A phenylalanine on a loop of the target, a DUF4288 domain-containing protein from Gammaproteobacteria, meets the CDR3 of a starting nanobody, while CDR1 and CDR2 rest against a nearby helix. Every structure and outcome here reflects a computer prediction of the interface, not a laboratory measurement.

Target: MLGLVKGNDQTIGFVYYCLLCGVINMDEVNRWAEKVIGENEVSDLPDYIFDLIDFKGEVTELRRLIGLFPSWECTKAQDRAVCGIAVKRGEKLSQDDVSFNEEQALEALKKHPEIEKLFRETFPFIDL

Starting nanobody: QVQLQESGGGLVQAGGSLRLSCAASGNISSFLLTGWYRQAPGKEREFVASIYRLGRTNYADSVKGRFTISRDNAKNTVYLQMNSLKPEDTAVYYCAVDVPRFASSSGEADYWGQGTQVTVSS

Predicted structure:
Amino acid sequence: MLGLVKGNDQTIGFVYYCLLCGVINMDEVNRWAEKVIGENEVSDLPDYIFDLIDFKGEVTELRRLIGLFPSWECTKAQDRAVCGIAVKRGEKLSQDDVSFNEEQALEALKKHPEIEKLFRETFPFIDL
Amino acid sequence: QVQLQESGGGLVQAGGSLRLSCAASGNISSFLLTGWYRQAPGKEREFVASIYRLGRTNYADSVKGRFTISRDNAKNTVYLQMNSLKPEDTAVYYCAVDVPRFASSSGEADYWGQGTQVTVSS
Repeated sequence: MLGLVKGNDQTIGFVYYCLLCGVINMDEVNRWAEKVIGENEVSDLPDYIFDLIDFKGEVTELRRLIGLFPSWECTKAQDRAVCGIAVKRGEKLSQDDVSFNEEQALEALKKHPEIEKLFRETFPFIDL
Repeated sequence: QVQLQESGGGLVQAGGSLRLSCAASGNISSFLLTGWYRQAPGKEREFVASIYRLGRTNYADSVKGRFTISRDNAKNTVYLQMNSLKPEDTAVYYCAVDVPRFASSSGEADYWGQGTQVTVSS
């Protein structure tokens, strides 16, 4: 239901995806964890959520803490739309990193409003 | 399926340099994370450097200022430039990647190379 555990991990998967794409930073992961705690009964949450409030480690440590390899399923077009969110937040794209430019990423975001909706629902504390 | 092959290891004297390469069979522009890790005999594998999807890099404190991770989309390769090498850098170096599901035909989320030996003599 919450998407935070093995077998049903789409929510933590999307957060992890956004982190690795540079769309959000670790402070925003911490803030997301606070939101999750504030919105749910403590007994409904996996233990790692409480550890994420002040986690500052490297991504390998993050995966160990979570206890699963978080995964979010998306299409290539949706992936590009997520990078479009990064561009809206001020990222510059290099051709050494991705095969598309800022205009293409922003266009993908326009064509995939479900991605912007998911992002705003997940991170309501971020002004996009 | 993503396959990774490290190269560029070898024997070098302290103070020297090496450049490791990690050649990928998949399109590196779709990787979420590419990292270099190392393991010395009798020690646990440790993080060395990583590069995120959009180019942000991270380094272990022990290598900052000496090592540089980079990638080249045209060659489908990720590099680790290692300068000012010390005997403590002696290890097998591994590259590893995290991929989105659309880039994985097997459904696996991460892939590892077989490793390349770096030996730094005093």

Numbering runs sequentially along each chain rather than following an antibody scheme. All edits are in the nanobody, and each mutant is compared with the parent sequence, the best design up to that point.

## Mutant 1

Q: Does Leu33Tyr/Asp98Ser send predicted binding up, down or leave it flat?

A: Flat. In CDR1, Tyr33 keeps leucine's contact with target Val59 and adds target Leu20. In CDR3, Ser98 gives up aspartate's hydrogen bond to target Tyr16, salt bridge with Arg63 and packing on Phe69. The effects may cancel, and neither edit is kept.

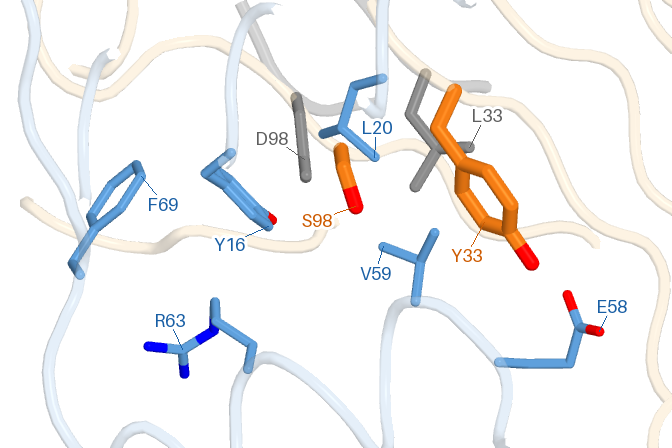
Leu33Tyr/Asp98Ser near target Leu20, Val59 and Arg63, with old side chains gray, new ones orange and target residues blue. Here and below, any dashes link polar atoms that lie close in one sampled model; a bond that most other predictions lack is treated as absent in the text.

## Mutant 2

Q: Would Leu33Tyr alone be a gain or a loss for binding?

A: A predicted gain. The larger ring spans target Leu20 and Val59, plausibly burying more hydrophobic surface. This suggests that Ser98 masks the benefit in mutant 1. Tyr33 joins the parent sequence.

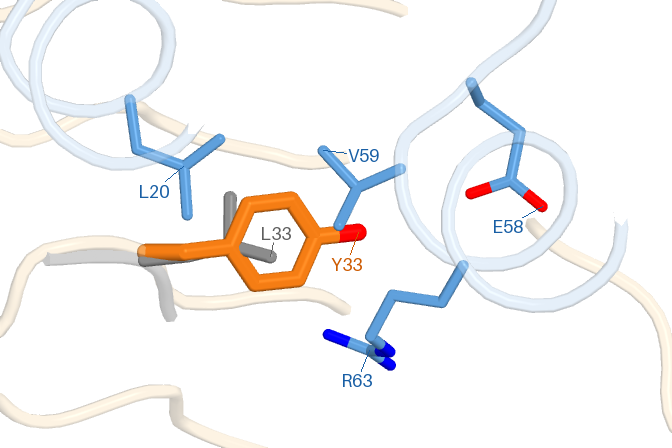
Leu33Tyr beside target Leu20 and Val59.

## Mutant 3

Q: Is it true that Asp98Ile would leave binding unaffected?

A: No, modelled binding drops. Isoleucine still touches target Leu20 but cannot make aspartate's polar bonds to Tyr16 and Arg63, and it misses Phe69. It apparently offers too little in exchange, so the edit is dropped.

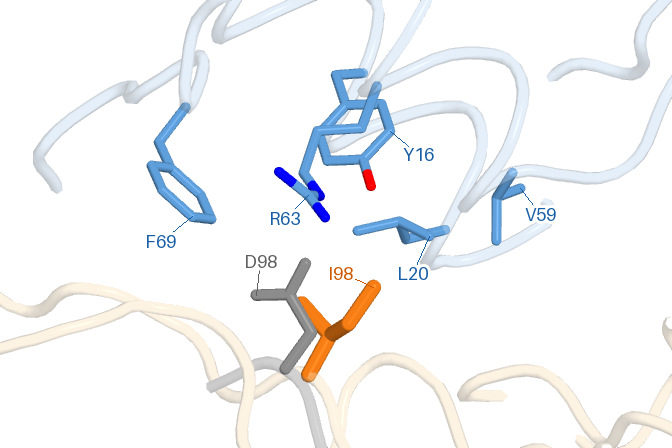
Asp98Ile among target Tyr16, Leu20, Arg63 and Phe69.

## Mutant 4

Q: Does Asp98Ile/Ala109Gln make the association less stable?

A: No, it is predicted to become more stable. Ile98 again lacks the polar bonds but now reaches both Leu20 and Phe69 of the target. Gln109, also in CDR3, keeps alanine's Phe69 contact and adds a hydrogen bond to target Ser71. Only glutamine separates this from mutant 3, so it makes the difference alongside Ile98, perhaps by steadying the loop. Both edits enter the parent sequence.

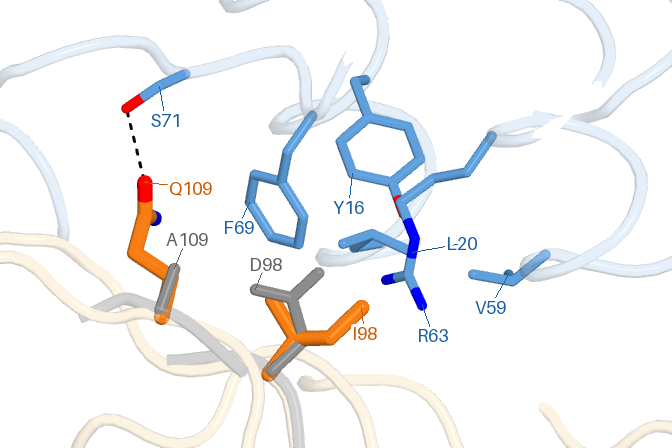
Asp98Ile/Ala109Gln near target Leu20, Phe69 and Ser71.

## Mutant 5

Q: How does Gln109Ala/Asp110Gly compare with the parent sequence?

A: It is predicted to do far worse. Ala109 loses the bond to target Ser71, while Gly110 loses the salt bridge with target Arg63 and only grazes Phe69. Mutant 3 already shows the cost of Ala109 with Ile98; glycine's own share is unclear.

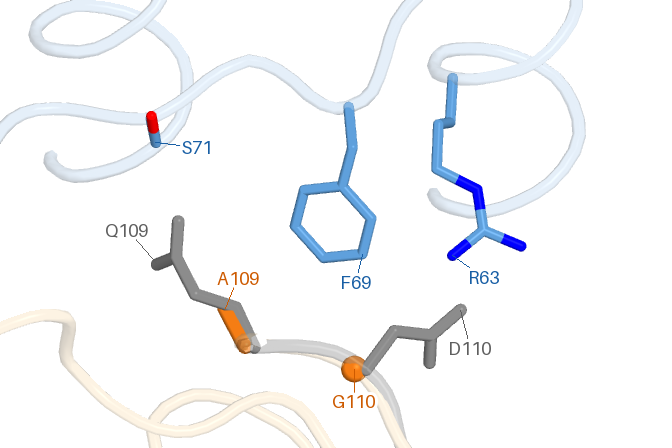
Gln109Ala/Asp110Gly facing target Arg63, Phe69 and Ser71.

## Mutant 6

Q: Up, down or flat: what does Asp110Leu do to predicted binding?

A: Flat, so the parent sequence stays. Leucine forfeits the salt bridge with target Arg63 but still leans on Phe69. Covering that ring may matter more here than supplying a charge.

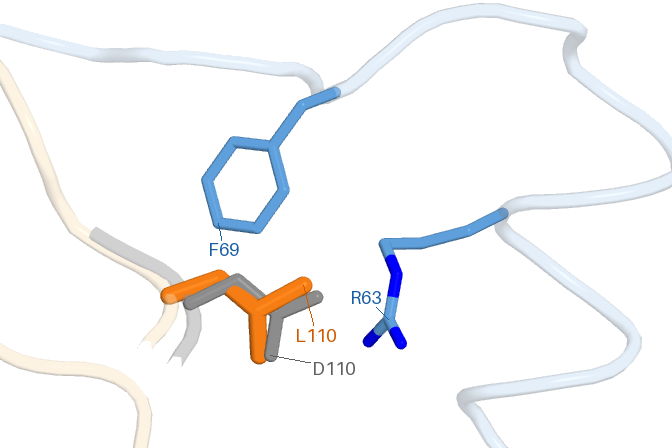
Asp110Leu beside target Arg63 and Phe69.

## Mutant 7

Q: Is Leu32Ile/Phe102Leu a gain or a loss?

A: Neither, in the prediction. Ile32 in CDR1 retains target Tyr17 and Leu20 and adds Cys21. Leu102 in CDR3 holds target Cys74 and Lys76 but releases Thr75 and Asp79. These hydrophobic swaps may each be tolerated or may offset each other, and neither is kept.

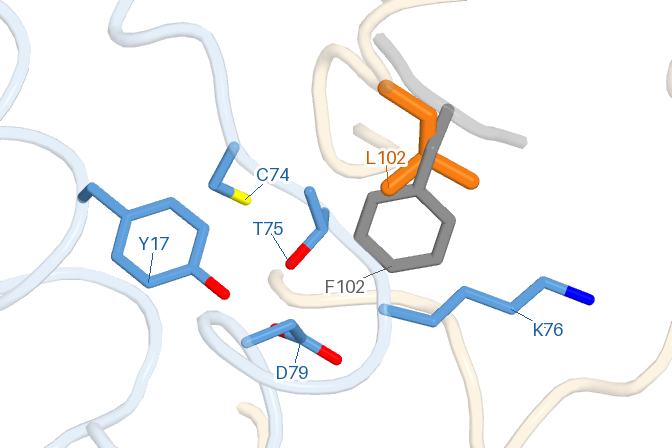
Phe102Leu beside target Cys74, Thr75, Lys76 and Asp79.

## Mutant 8

Q: Would Pro100Leu/Phe102Tyr leave binding unchanged?

A: No, binding is expected to fall. Proline in CDR3 rests on target Tyr17, which Leu100 only brushes. Tyr102 gains a hydrogen bond to target Asp79 but leaves Cys74 and Thr75. The loop may shift without proline's rigid ring, though this pair cannot separate the edits.

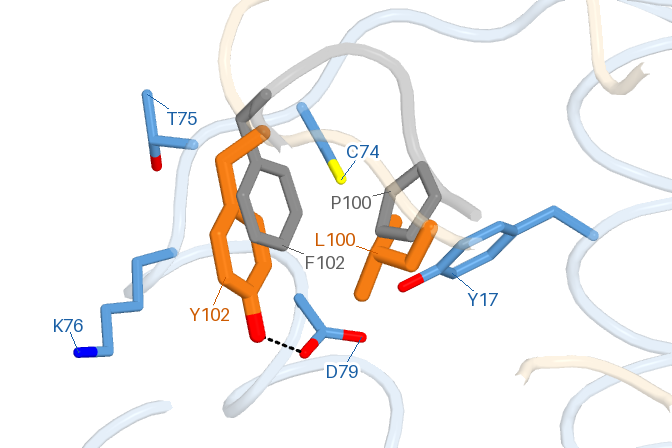
Pro100Leu/Phe102Tyr near target Tyr17, Lys76 and Asp79.

## Mutant 9

Q: Does Phe102Ile/Gln109Thr destabilize the complex?

A: Yes, the modelled association is less stable. Ile102 has no lasting hold on the target patch of Cys74, Thr75, Lys76 and Asp79. Thr109 loses the bond to target Ser71 and scarcely meets Phe69. Both side chains branch close to the backbone and may lack reach, but either could be responsible.

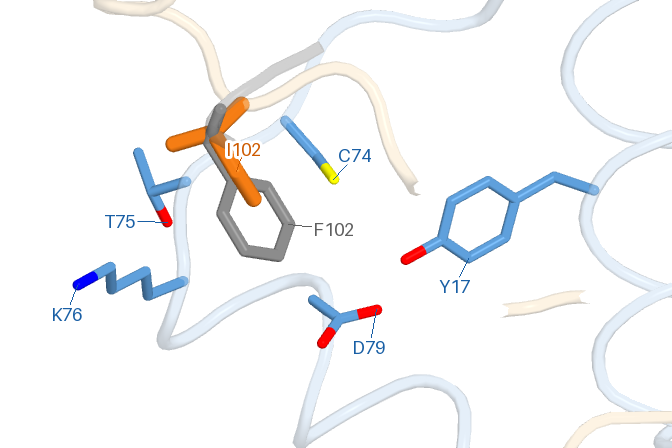
Phe102Ile near target Cys74, Thr75, Lys76 and Asp79.

## Mutant 10

Q: How does Pro100Asp fare against the parent sequence?

A: It probably underperforms, according to the prediction. Aspartate leaves target Tyr17 and finds no stable partner. A charged group is a poor substitute for proline's nonpolar face against an aromatic ring, and the loop may also lose stiffness.

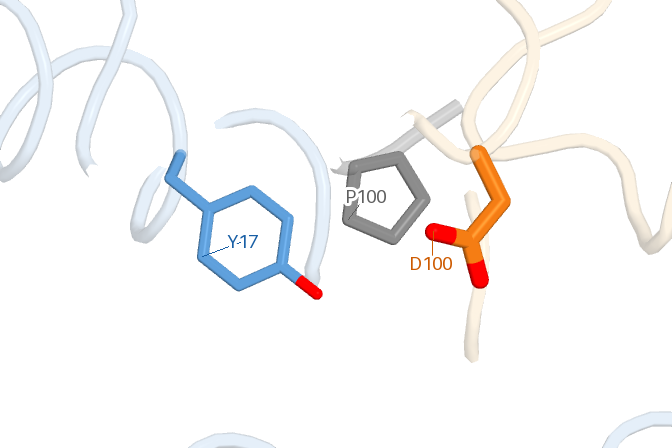
Pro100Asp near target Tyr17.

## Mutant 11

Q: Does Tyr52Gly/Ile98Asp move predicted binding up, down or not at all?

A: Down. Glycine removes the CDR2 ring that covers target Leu19, Leu20 and Val59. Asp98 keeps target Leu20 and Phe69 and restores the bonds to Tyr16 and Arg63. The missing ring is the likelier cause, although neither edit is tested alone on this parent sequence.

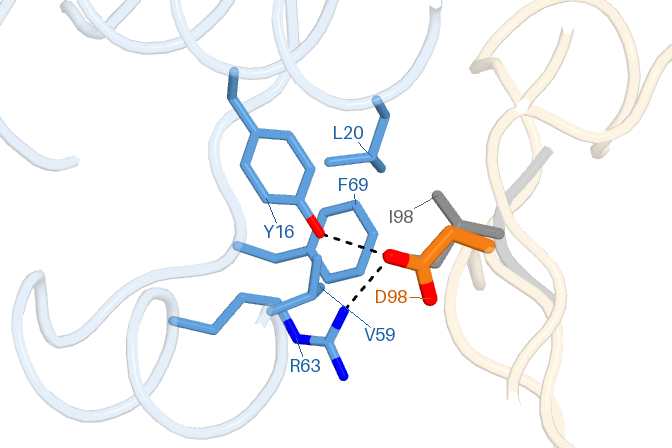
Ile98Asp among target Tyr16, Leu20, Arg63 and Phe69.

## Mutant 12

Q: Would Tyr33Phe/Arg101Thr help or hurt binding?

A: Neither, as modelled, and the parent sequence stands. Phe33 covers target Leu20 and Val59 as tyrosine does, suggesting that the hydroxyl is dispensable. Thr101 in CDR3 keeps arginine's contact with target Glu73, which involves no salt bridge in the parent sequence.

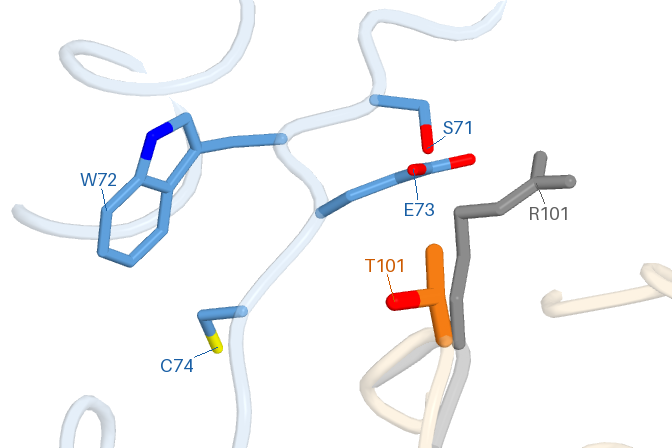
Arg101Thr beside target Ser71 and Glu73.

## Mutant 13

Q: Is it true that Ile98Ser makes no difference to binding?

A: No, predicted binding drops sharply. Serine loses target Phe69 and hardly reaches Leu20, and binder Gln109 lets go of Phe69 and Ser71 too. Serine seems too small to replace either isoleucine's packing or aspartate's polar bonds, and the loss apparently spreads along CDR3.

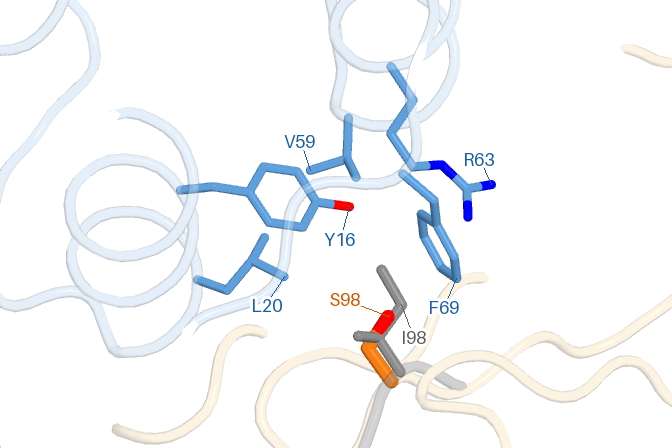
Ile98Ser between target Leu20 and Phe69.

## Mutant 14

Q: Does Phe102Tyr alone make the association less stable?

A: No, computed stability is about the same, and the edit is not kept. The ring retains target Cys74, Thr75, Lys76 and Asp79, and its new hydrogen bond to Asp79 brings no evident benefit. This points to Pro100Leu as the likely problem in mutant 8.

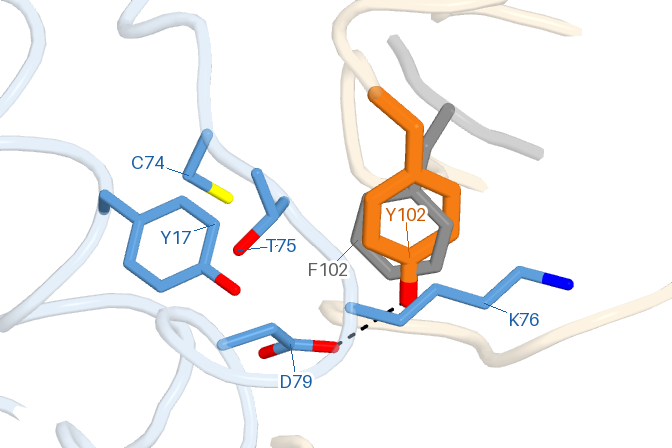
Phe102Tyr against target Cys74, Thr75, Lys76 and Asp79.

## Mutant 15

Q: How does Pro100Leu/Arg101Lys measure up to the parent sequence?

A: It is predicted to fall far short. Leu100 does touch target Tyr17 here, but Lys101 loses Glu73, and CDR2 loses a backbone hydrogen bond to target Cys21. Touching Tyr17 seems insufficient, hinting that proline also shapes the loop. Lysine's share remains unresolved.

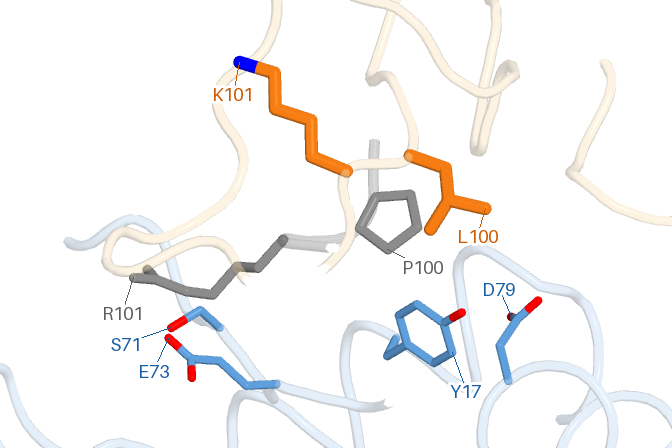
Pro100Leu/Arg101Lys near target Tyr17 and Glu73.

## Mutant 16

Q: Up, down or flat: where does Ile98Glu take predicted binding?

A: Flat, and Ile98 stays. Glutamate preserves the packing on target Leu20 and Phe69, hydrogen-bonds to Tyr16 and pairs with Arg63. Those bonds may just repay the cost of drawing a charge out of water.

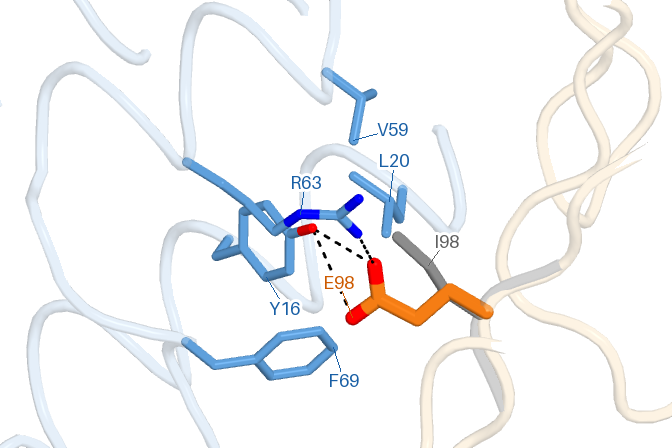
Ile98Glu among target Tyr16, Leu20, Arg63 and Phe69.

## Mutant 17

Q: Would Arg53Met/Pro100Leu be a gain or a loss?

A: A large predicted loss. Met53 in CDR2 keeps the backbone bond to target Leu20 and the Cys21 contact, but trades the Asp79 salt bridge for packing on Cys83. Leu100 touches target Tyr17 and Asp79, yet other CDR3 contacts slip. Since every Leu100 mutant does poorly, the salt bridge cannot be singled out.

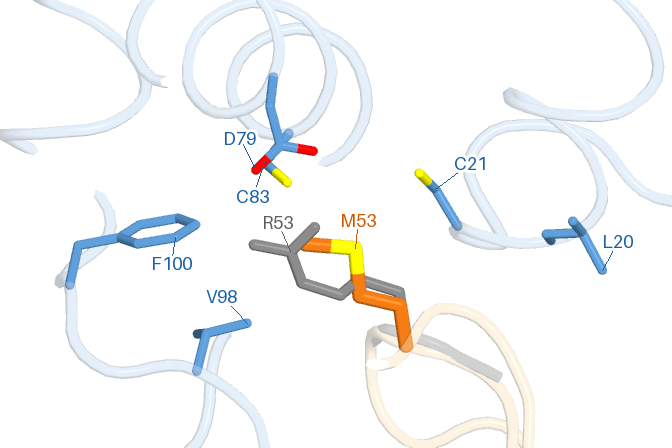
Arg53Met near target Leu20, Cys21, Asp79 and Cys83.

## Mutant 18

Q: Is binding indifferent to Leu32Asn/Arg56Asn?

A: No, it is expected to fall steeply. Polar Asn32 makes only glancing contact with target Tyr17 and Leu20, where leucine packs. In CDR2, Asn56 loses arginine's hydrogen bonds to the backbone of target Gly22 and Ile24, and its contact with Asn25. Lost hydrophobic cover and lost reach could both contribute.

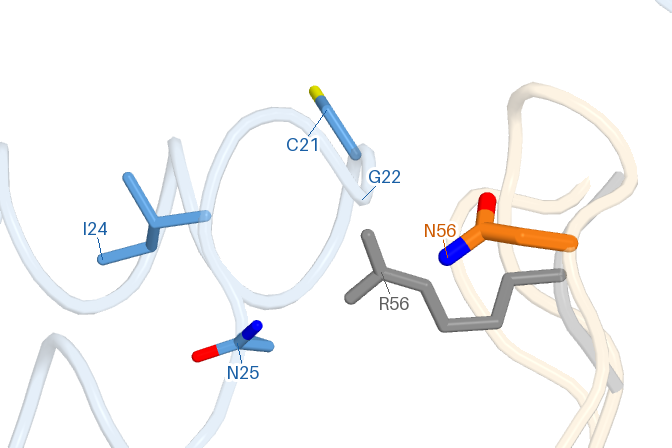
Arg56Asn near target Gly22, Ile24 and Asn25.

## What the target wants

The best design is mutant 4, carrying Leu33Tyr/Asp98Ile/Ala109Gln. It is predicted to bind far better than the start, with a confidently modelled interface.

Final nanobody: QVQLQESGGGLVQAGGSLRLSCAASGNISSFLYTGWYRQAPGKEREFVASIYRLGRTNYADSVKGRFTISRDNAKNTVYLQMNSLKPEDTAVYYCAVIVPRFASSSGEQDYWGQGTQVTVSS

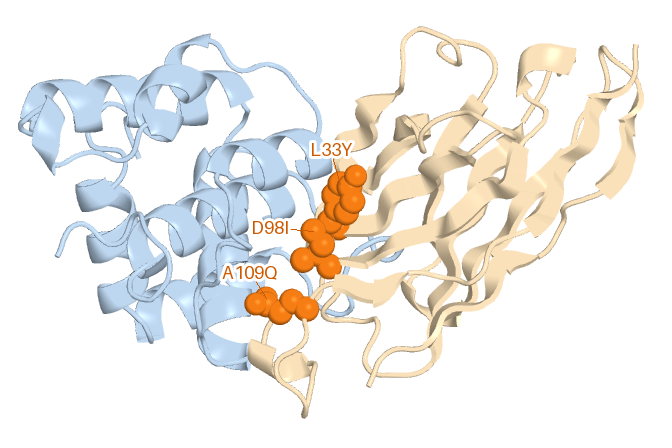
The final complex, with the target pale blue, the binder pale orange and side chains that differ from the start as orange spheres.

The predictions favor hydrophobic cover around target Tyr17, Leu20 and Val59: an aromatic ring at binder position 33, leucine or isoleucine at 32 and, less certainly, tyrosine at 52. Around target Phe69, they favor isoleucine or glutamate at binder 98, with Gln109 reaching target Ser71. Position 110 accepts aspartate or leucine.

Binder Pro100 is best kept against target Tyr17, and position 102 suits phenylalanine or tyrosine, possibly leucine. Binder Arg53 and Arg56, which engage target Asp79 and the Gly22 loop, look worth retaining, though both are changed only in pairs.

The predictions disfavor serine at 98, Ile98 paired with Ala109, replacing Pro100 and, on the evidence of paired edits, shrinking side chains until they lose touch with the target. An extra hydrogen bond or salt bridge does not by itself promise better predicted binding.